Q: The target is the CdiI immunity protein domain-containing protein from Cellulosimicrobium.

Target sequence: MTTHHSLDAFFGSFFHQDWEEDYGSPAGALARFLDLVGPSRYDGLVDEIDSTLDRYRSDEQVVEWINGRLHAELYREAVGMPLRDWLLVVRGEVTARITASDLDGP

Starting minibinder: VRFVYFRSGGRDQFISERSFVRLLRFLRAEDPALYREAVEALASGDPAREYRAYERVVDFFFSPD

Folding the sequences together gives this model.
């Protein structure tokens, strides 16, 4: 997976200095991102999240990745929890969308 | 707030203009050829070419075929 890292693009592009004006809330930004990604890529996104969590084992490492390397402006005060914990929330939302897609019908 | 609009995955989609500018910075590193094509299209003054460029850049990161 050397050409596309959807999480890097998400955090680095959505969470600029005025991101709340654009997306309203962390949940709003996440919903917009998942709509852009689309259901056919959700399994790959879960794998990407799992790989990221394995690579960055502490909140400090996640903060450095998101805000340091990607130049994001996403702070724990905005999400209400440490950013690494919020990655678990993101993963949960992706898996919920997968489940909803698989149960489409009756 | 300014949004760019495009079609992706058979649906109308949008992303903020500020987010799109940041995607261009990432694209320059990831695919310089696509970056040059997108910049040329966006500078063309042709709305149809600009619309297509938004689609191509966003799809590269979030919904490649």
């Amino acid at each position: 997976m050397t050409t596309h890292h959807s999480l890097d693009a998400f955090f680095g592009s959505f969470f600029h200095q005025d991101w709340e004006e654009d997306y309203g809330s962390p949940a709003g930004a996440l919903a917009r991102f998942l709509d852009l990604v689309g259901p056919s890529r959700y399994d790959g996104l879960v794998d990407e999240i799992d790989s990221t969590l394995d690579r960055y084992r502490s909140d400090e490492q996640v903060v450095e990745w998101i805000n340091g390397r990607l130049h994001a402006e996403l702070y724990r005060e905005a999400v209400g929890m440490p950013l690494r914990d919020w990655l678990l929330v993101v993963r949960g939302e992706v898996t919920a969308r997968i489940t909803a897609s698989d149960l489409d019908g009756p | 707030v300014r949004f760019v609009y495009f079609r992706s995955g058979g649906r109308d989609q949008f992303i903020s203009e500020r987010s799109f500018v940041r995607l261009l910075r990432f694209l320059r590193a990831e695919d310089p050829a696509l970056y040059r094509e997108a910049v040329e299209a966006l500078a063309s003054g042709d709305p149809a070419r600009e619309y297509r460029a938004y689609e191509r850049v966003v799809d590269f990161f979030f919904s490649p075929d």

A: Every structure and binding outcome here is computed rather than measured.

Q: Binder Arg18 forms salt bridges with target Asp18, Glu21 and Asp22. On the binder's third helix, Phe61 touches target Ser6 and Ala9, and Phe62 nestles among target Ala9, Phe10, Phe14, Phe33, Leu36 and Val37. Is R18Q+F61M+F62R a predicted upgrade?

A: No, a downgrade. Gln18 hydrogen-bonds to target His16 and Asp18 but forms no salt bridges, Met61 makes only glancing contact, and Arg62 turns toward the backbone of target Asp35 and Leu36. Lost charge pairing and lost hydrophobic packing could both contribute.

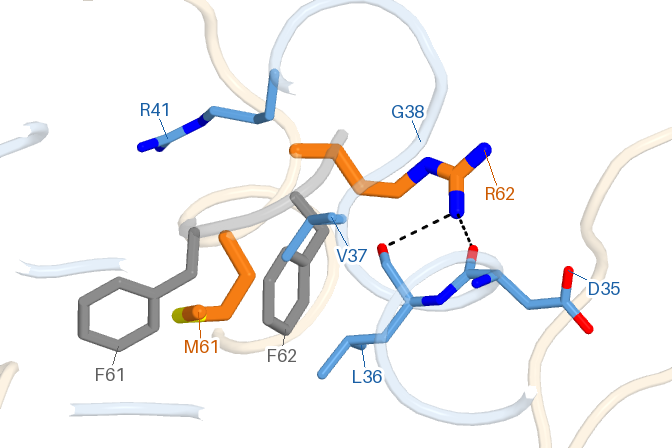
F62R and F61M near target Leu36, Val37 and Arg41, with the old binder laid onto the new pose; old side chains are gray, new ones orange and target residues blue. The close-ups each come from a single predicted structure, whose polar contacts are dashed; the text goes by what most predictions agree on, which may be fewer bonds.

Q: Binder Phe61 rests on target Ala9, and its backbone hydrogen-bonds to Ser6. Up, down or flat: how does F61V affect predicted binding?

A: Sharply down. Val61 only grazes those residues, and binder Phe62 loses target Phe10 and Phe14. The ring at 61 probably helps seat its neighbor.

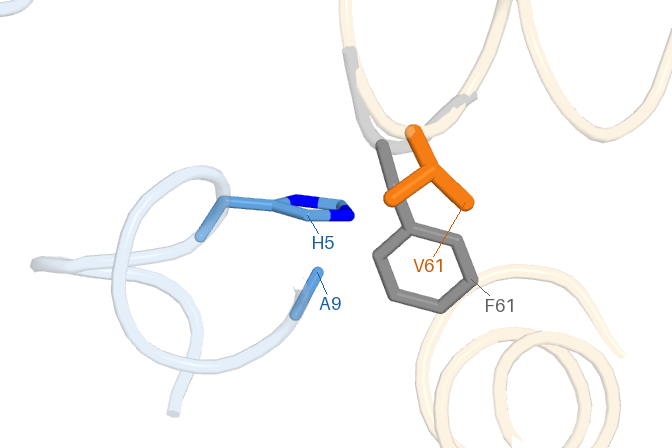
F61V beside target His5 and Ala9.

Q: Binder Val58, on the same helix, touches target Leu36. Is V58W expected to weaken binding?

A: Yes, greatly. Trp58 reaches target Phe33, Leu36 and Val37, but the binder's second strand loses hydrogen bonds to target Arg32 and Tyr23. The bulky ring may push the binder out of position.

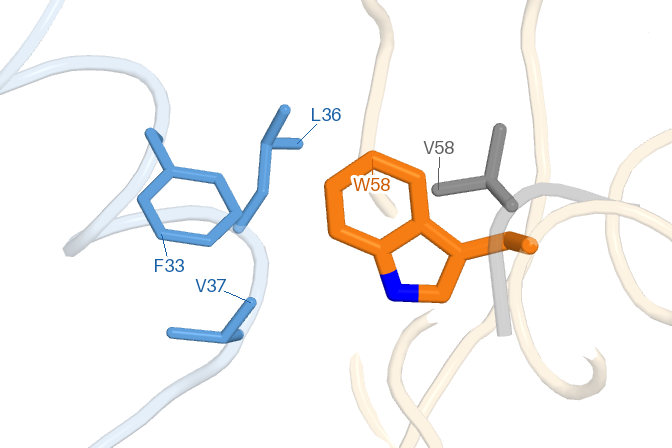
V58W with target Phe33, Leu36 and Val37.

Q: Binder Ser16, on that strand, hydrogen-bonds to target Asp22 and Tyr23. Is S16A a predicted upgrade?

A: No, more of a sidegrade. Ala16 still sits against both and keeps the backbone bond to Tyr23, so the hydroxyl seems dispensable.

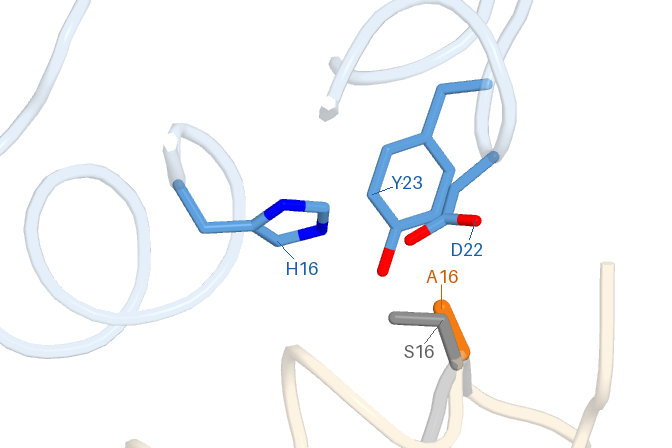
S16A with target His16, Asp22 and Tyr23.

Q: Binder Phe60, on the third helix, lies against target His4 and bonds to it through the backbone. Is predicted binding up, down or flat with F60Y?

A: Up, so this variant becomes the incumbent. Tyr60 holds no stable contact with the target, leaving the gain unexplained.

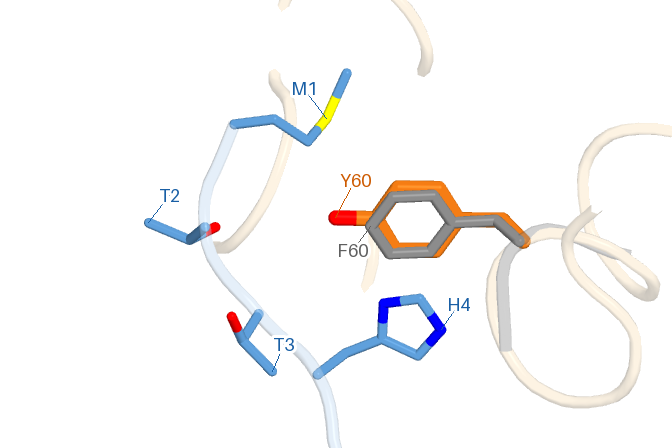
F60Y near target Met1, Thr2, Thr3 and His4.

Q: Binder Phe26, on the first helix, covers target Ala9 and Gly12. Does F26R weaken predicted binding?

A: No, it looks unaffected, and Phe26 stays. Arg26 lies along target Asp8 and Ala9, where its long stem may substitute for the ring.

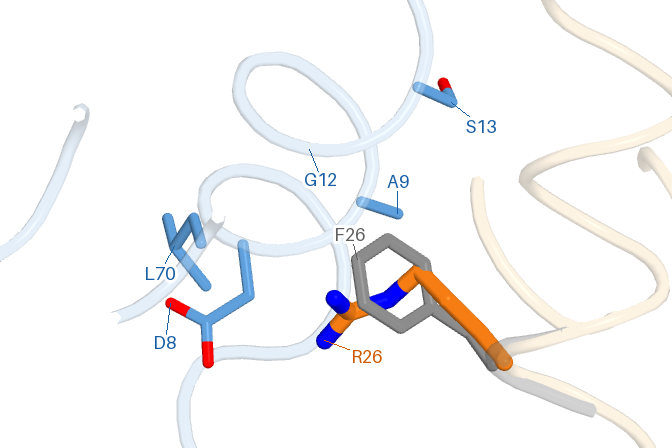
F26R with target Asp8, Ala9 and Gly12.

Q: With binder Phe26 still on target Ala9 and Gly12, and binder Val58 on target Leu36, is F26M+V58I a predicted upgrade?

A: No, a downgrade. Met26 keeps its partners and adds target Asp8, but Ile58 scarcely reaches Leu36, and binder Phe62 loses target Phe10 and Phe14. Given the tryptophan result, extra bulk at 58 is a plausible cause, though this pair cannot prove it.

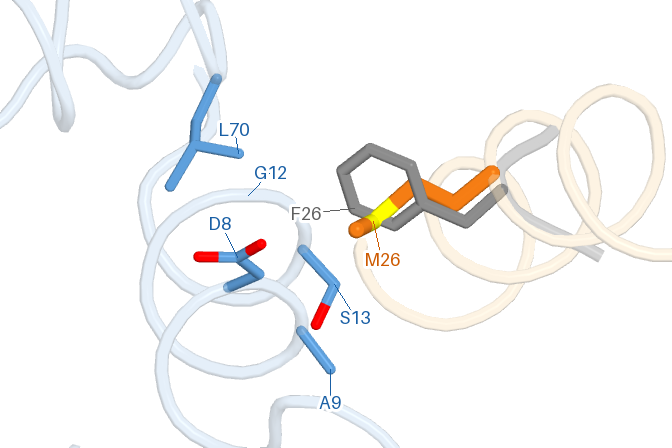
F26M with target Asp8, Ala9 and Gly12.

Q: Binder Val1 touches target Glu21 and Asp22, and binder Pro64 meets target Arg41. Binder Arg22, on the first helix, hydrogen-bonds to the backbone of target Gly12 and His71. Up, down or flat for predicted binding with V1Y+R22N+P64E?

A: Down. Tyr1 keeps only Glu21, and Glu64 merely brushes Arg41. Asn22 bonds to the backbone of target Ser13 instead, probably being too short to span arginine's partners. No single edit can be blamed.

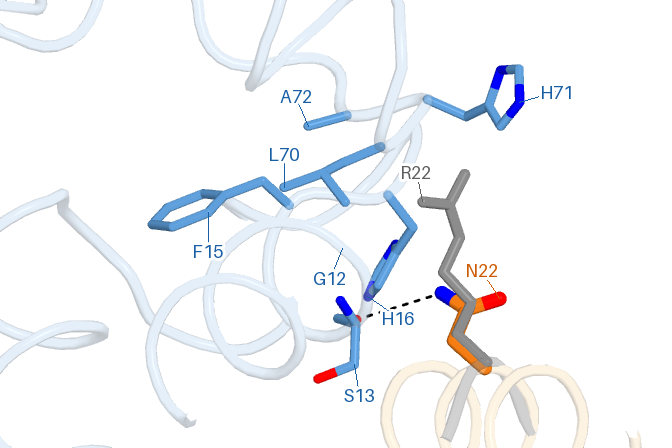
R22N with target Gly12, Ser13, His16 and His71.

Q: Binder Phe62 fills the hydrophobic pocket around target Phe10, Phe14, Phe33 and Leu36. Is F62S expected to weaken binding?

A: Yes, severely. Ser62 touches target Val37 and hydrogen-bonds near Leu36 and Ser40, but leaves the aromatic residues behind. This lone edit suggests that polar bonds at the rim cannot replace a buried ring.

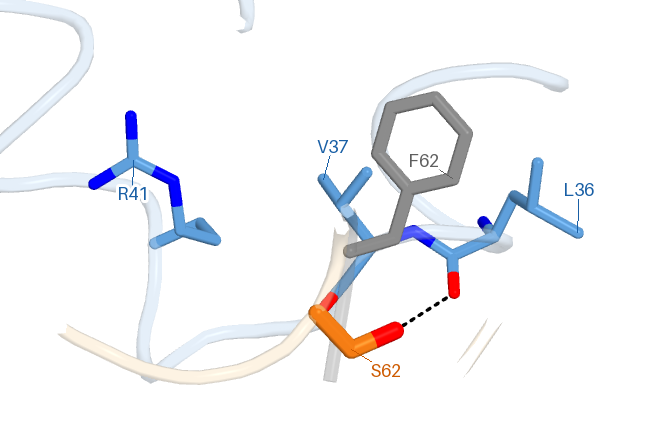
F62S near target Leu36, Val37 and Arg41, with the old binder laid onto the new pose.

Q: Binder Gly9, in a loop, and Ala33, on the second helix, have no lasting target contact. Is G9N+A33R a predicted upgrade?

A: Yes, an upgrade, and both edits join the incumbent. Asn9 hydrogen-bonds to the backbone of target Asp35 and Leu36, and binder Arg11 gains a salt bridge to Asp35. The amide may cap the end of that target helix. Arg33 makes no stable contact, but an indirect contribution remains possible.

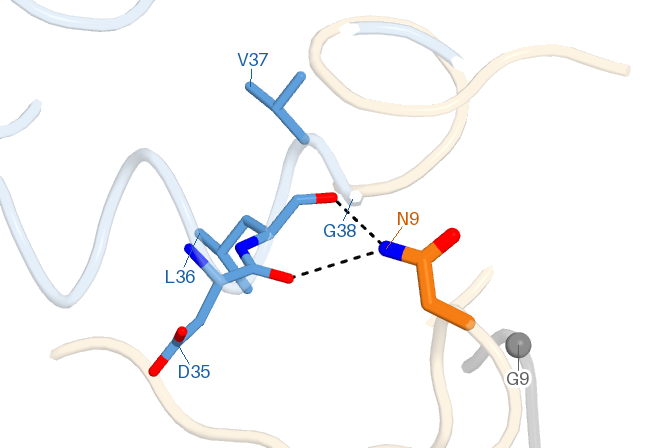
G9N with target Asp35, Leu36, Val37 and Gly38.

Q: On the binder, first-strand Phe3 skims target Asp22, first-helix Leu23 touches target Ser13, and Phe62 occupies the pocket. Does F3N+L23Q+F62M send predicted binding up, down or flat?

A: Down. Asn3 loses touch with the target, while Gln23 hydrogen-bonds to Ser13. Met62 stays in the pocket but misses target Phe10 and Val37, and binder Asn9 loses its bond to target Asp35. Incomplete pocket filling may be part of the cost.

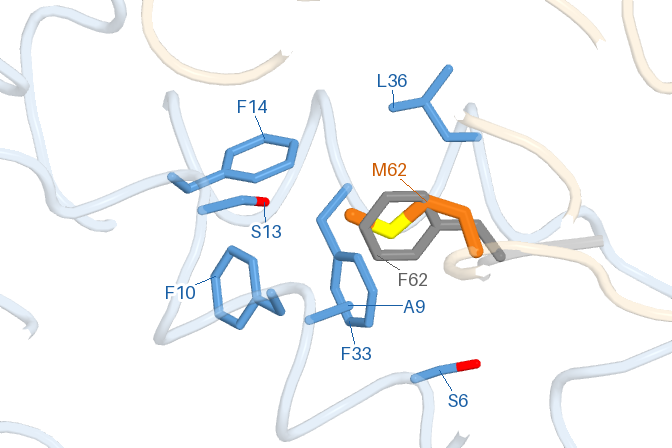
F62M among target Ala9, Phe10, Phe14, Phe33 and Leu36.

Q: Binder Phe3 has only that light contact with target Asp22. Does F3Y weaken predicted binding?

A: No, it looks unchanged, and Phe3 stays. Tyr3 adds a hydrogen bond to the Asp22 backbone, which may be worth little at an edge where water competes.

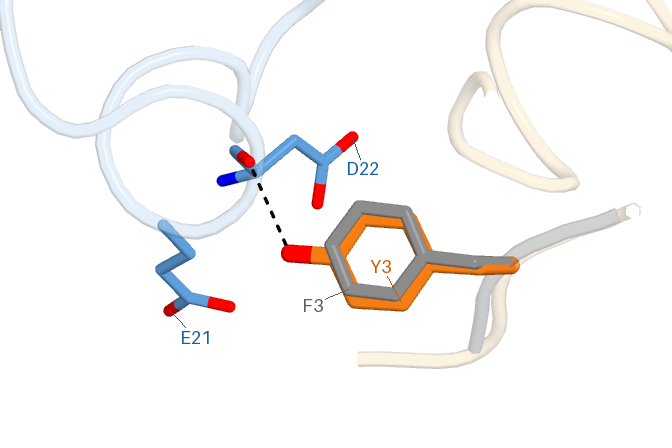
F3Y with target Glu21 and Asp22.

Q: Binder Phe14, on the second strand, leans on target Arg32. Binder Ser19, on the first helix, hydrogen-bonds to target Tyr23 and the Ser13 backbone. Is F14W+S19R a predicted upgrade?

A: No, a large downgrade. The binder has no reliable modelled placement, so new contacts cannot be read. Arginine might overcrowd serine's site, but the tryptophan could also be responsible.

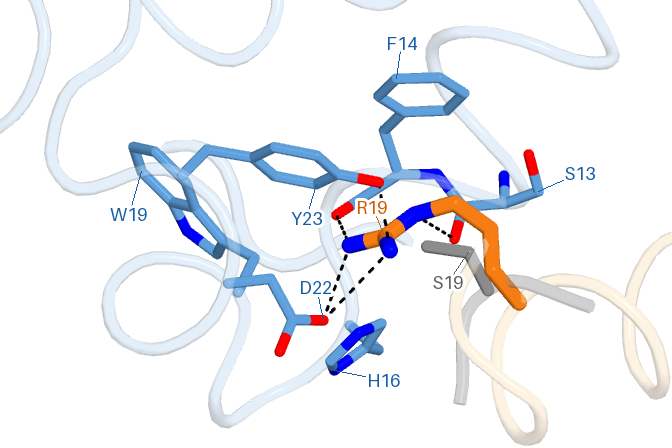
S19R with target Ser13, Phe14, His16 and Tyr23.

Q: In the current incumbent, binder Phe26 touches target Gly12 and Leu70. Is predicted binding up, down or flat with F26R here?

A: Flat, and the edit is not kept. Arg26 again settles against target Asp8 and Ala9, suggesting this position does not need a ring.

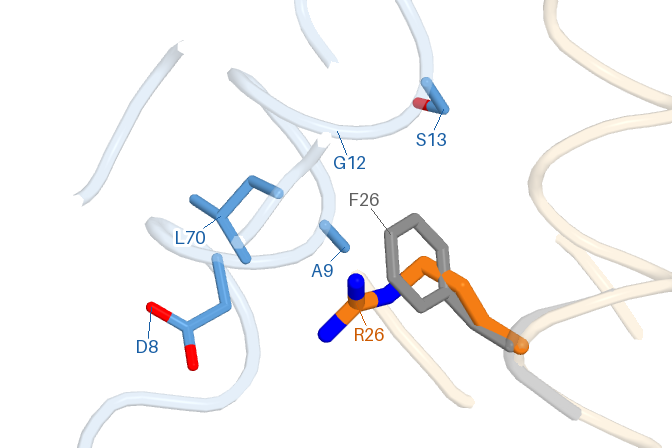
F26R with target Asp8, Ala9, Gly12 and Leu70.

Q: Binder Ile15, on the second strand, contacts target Phe14 and Leu36. Binder Leu23 meets target Ser13, and binder Phe61 meets target Ser6 and Ala9. Is I15L+L23F+F61W expected to weaken binding?

A: Yes, greatly, and the binder's position becomes too uncertain to assign contacts. All three edits stay hydrophobic, so size or shape may be the problem, though which edit matters is unclear.

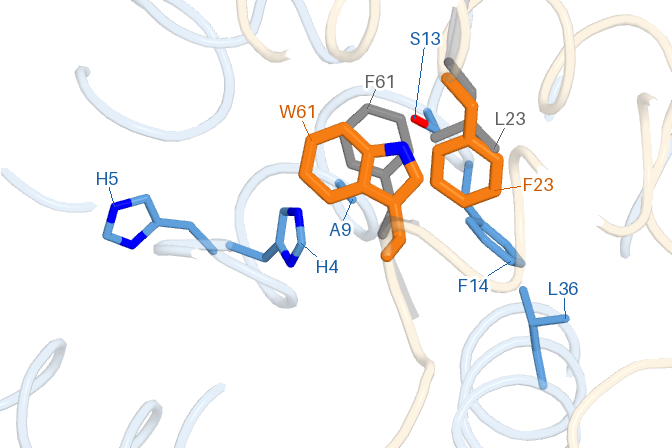
F61W and L23F near target His4, Ala9, Ser13 and Phe14.

Q: Binder Gln13, on the second strand, touches target Leu36 and hydrogen-bonds to the Asp35 backbone. Binder Phe62 fills the pocket, and Pro64 meets target Arg41. Is Q13Y+F62I+P64Y a predicted upgrade?

A: No, a large downgrade. Tyr64 gains hydrogen bonds to target Ser6 and Glu48, but Tyr13 loses the Asp35 bond and Ile62 no longer reaches the pocket's phenylalanines. Binder Asn9 also loses its bonds. These losses together probably outweigh the new contacts.

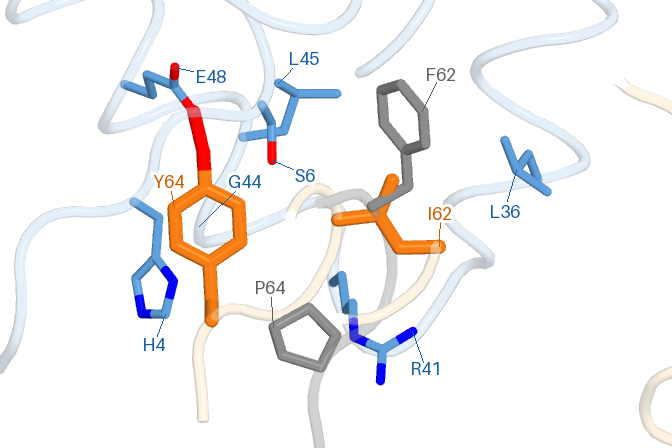
F62I and P64Y with target Ser6, Leu36, Arg41 and Glu48.

Q: Binder Val1 touches target Glu21 and Asp22, binder Phe14 leans on target Arg32, and binder Glu55, on the third helix, has no stable partner. Up, down or flat: how does V1S+F14T+E55S affect predicted binding?

A: Up, and all three are kept. Ser1 hydrogen-bonds to Asp22 and the Glu21 backbone, and Thr14 bonds to Arg32 through both side chain and backbone. Small hydroxyl residues plausibly suit these charged partners better than greasy ones. Ser55 stays off the target, though removing a negative charge could help against an acidic protein. The credit cannot be divided.

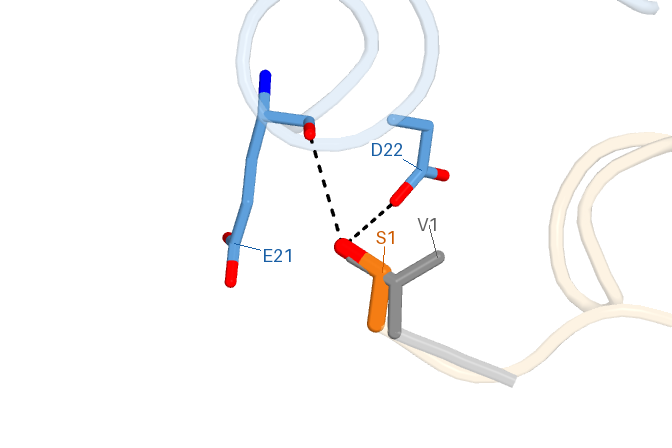
V1S with target Glu21 and Asp22.

Q: Which design comes out best overall?

A: That variant, carrying V1S+G9N+F14T+A33R+E55S+F60Y. It is predicted to bind far better than the start, with a confidently modelled interface.

Its sequence: SRFVYFRSNGRDQTISERSFVRLLRFLRAEDPRLYREAVEALASGDPAREYRAYSRVVDYFFSPD

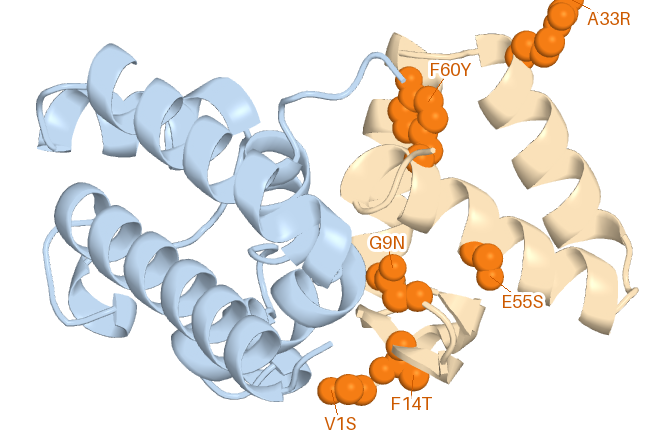
The whole final complex, with the target pale blue, the binder pale orange and side chains that differ from the start as orange spheres.

Q: What does this target want from a binder?

A: The predictions favor a snug hydrophobic center: binder Phe62 in the pocket lined by target Phe10, Phe14, Phe33 and Leu36, with Phe61 beside it and a compact Val58. Tyrosine is favored at binder 60, for reasons the contacts do not show.

Around that center, they favor polar partners: binder Asn9, Arg11 and Gln13 at target Asp35, Thr14 at target Arg32, and Ser1 at target Glu21 and Asp22. The best design also retains binder Ile15, Arg18, Ser19, Arg22 and Leu23. Support for these individual choices is less certain, since they either change only in groups or go untested. Binder positions 3, 16 and 26 tolerate tyrosine, alanine and arginine, respectively.

The predictions argue against shrinking binder 61 or 62, enlarging 58, or giving up pocket packing for hydrogen bonds at the rim.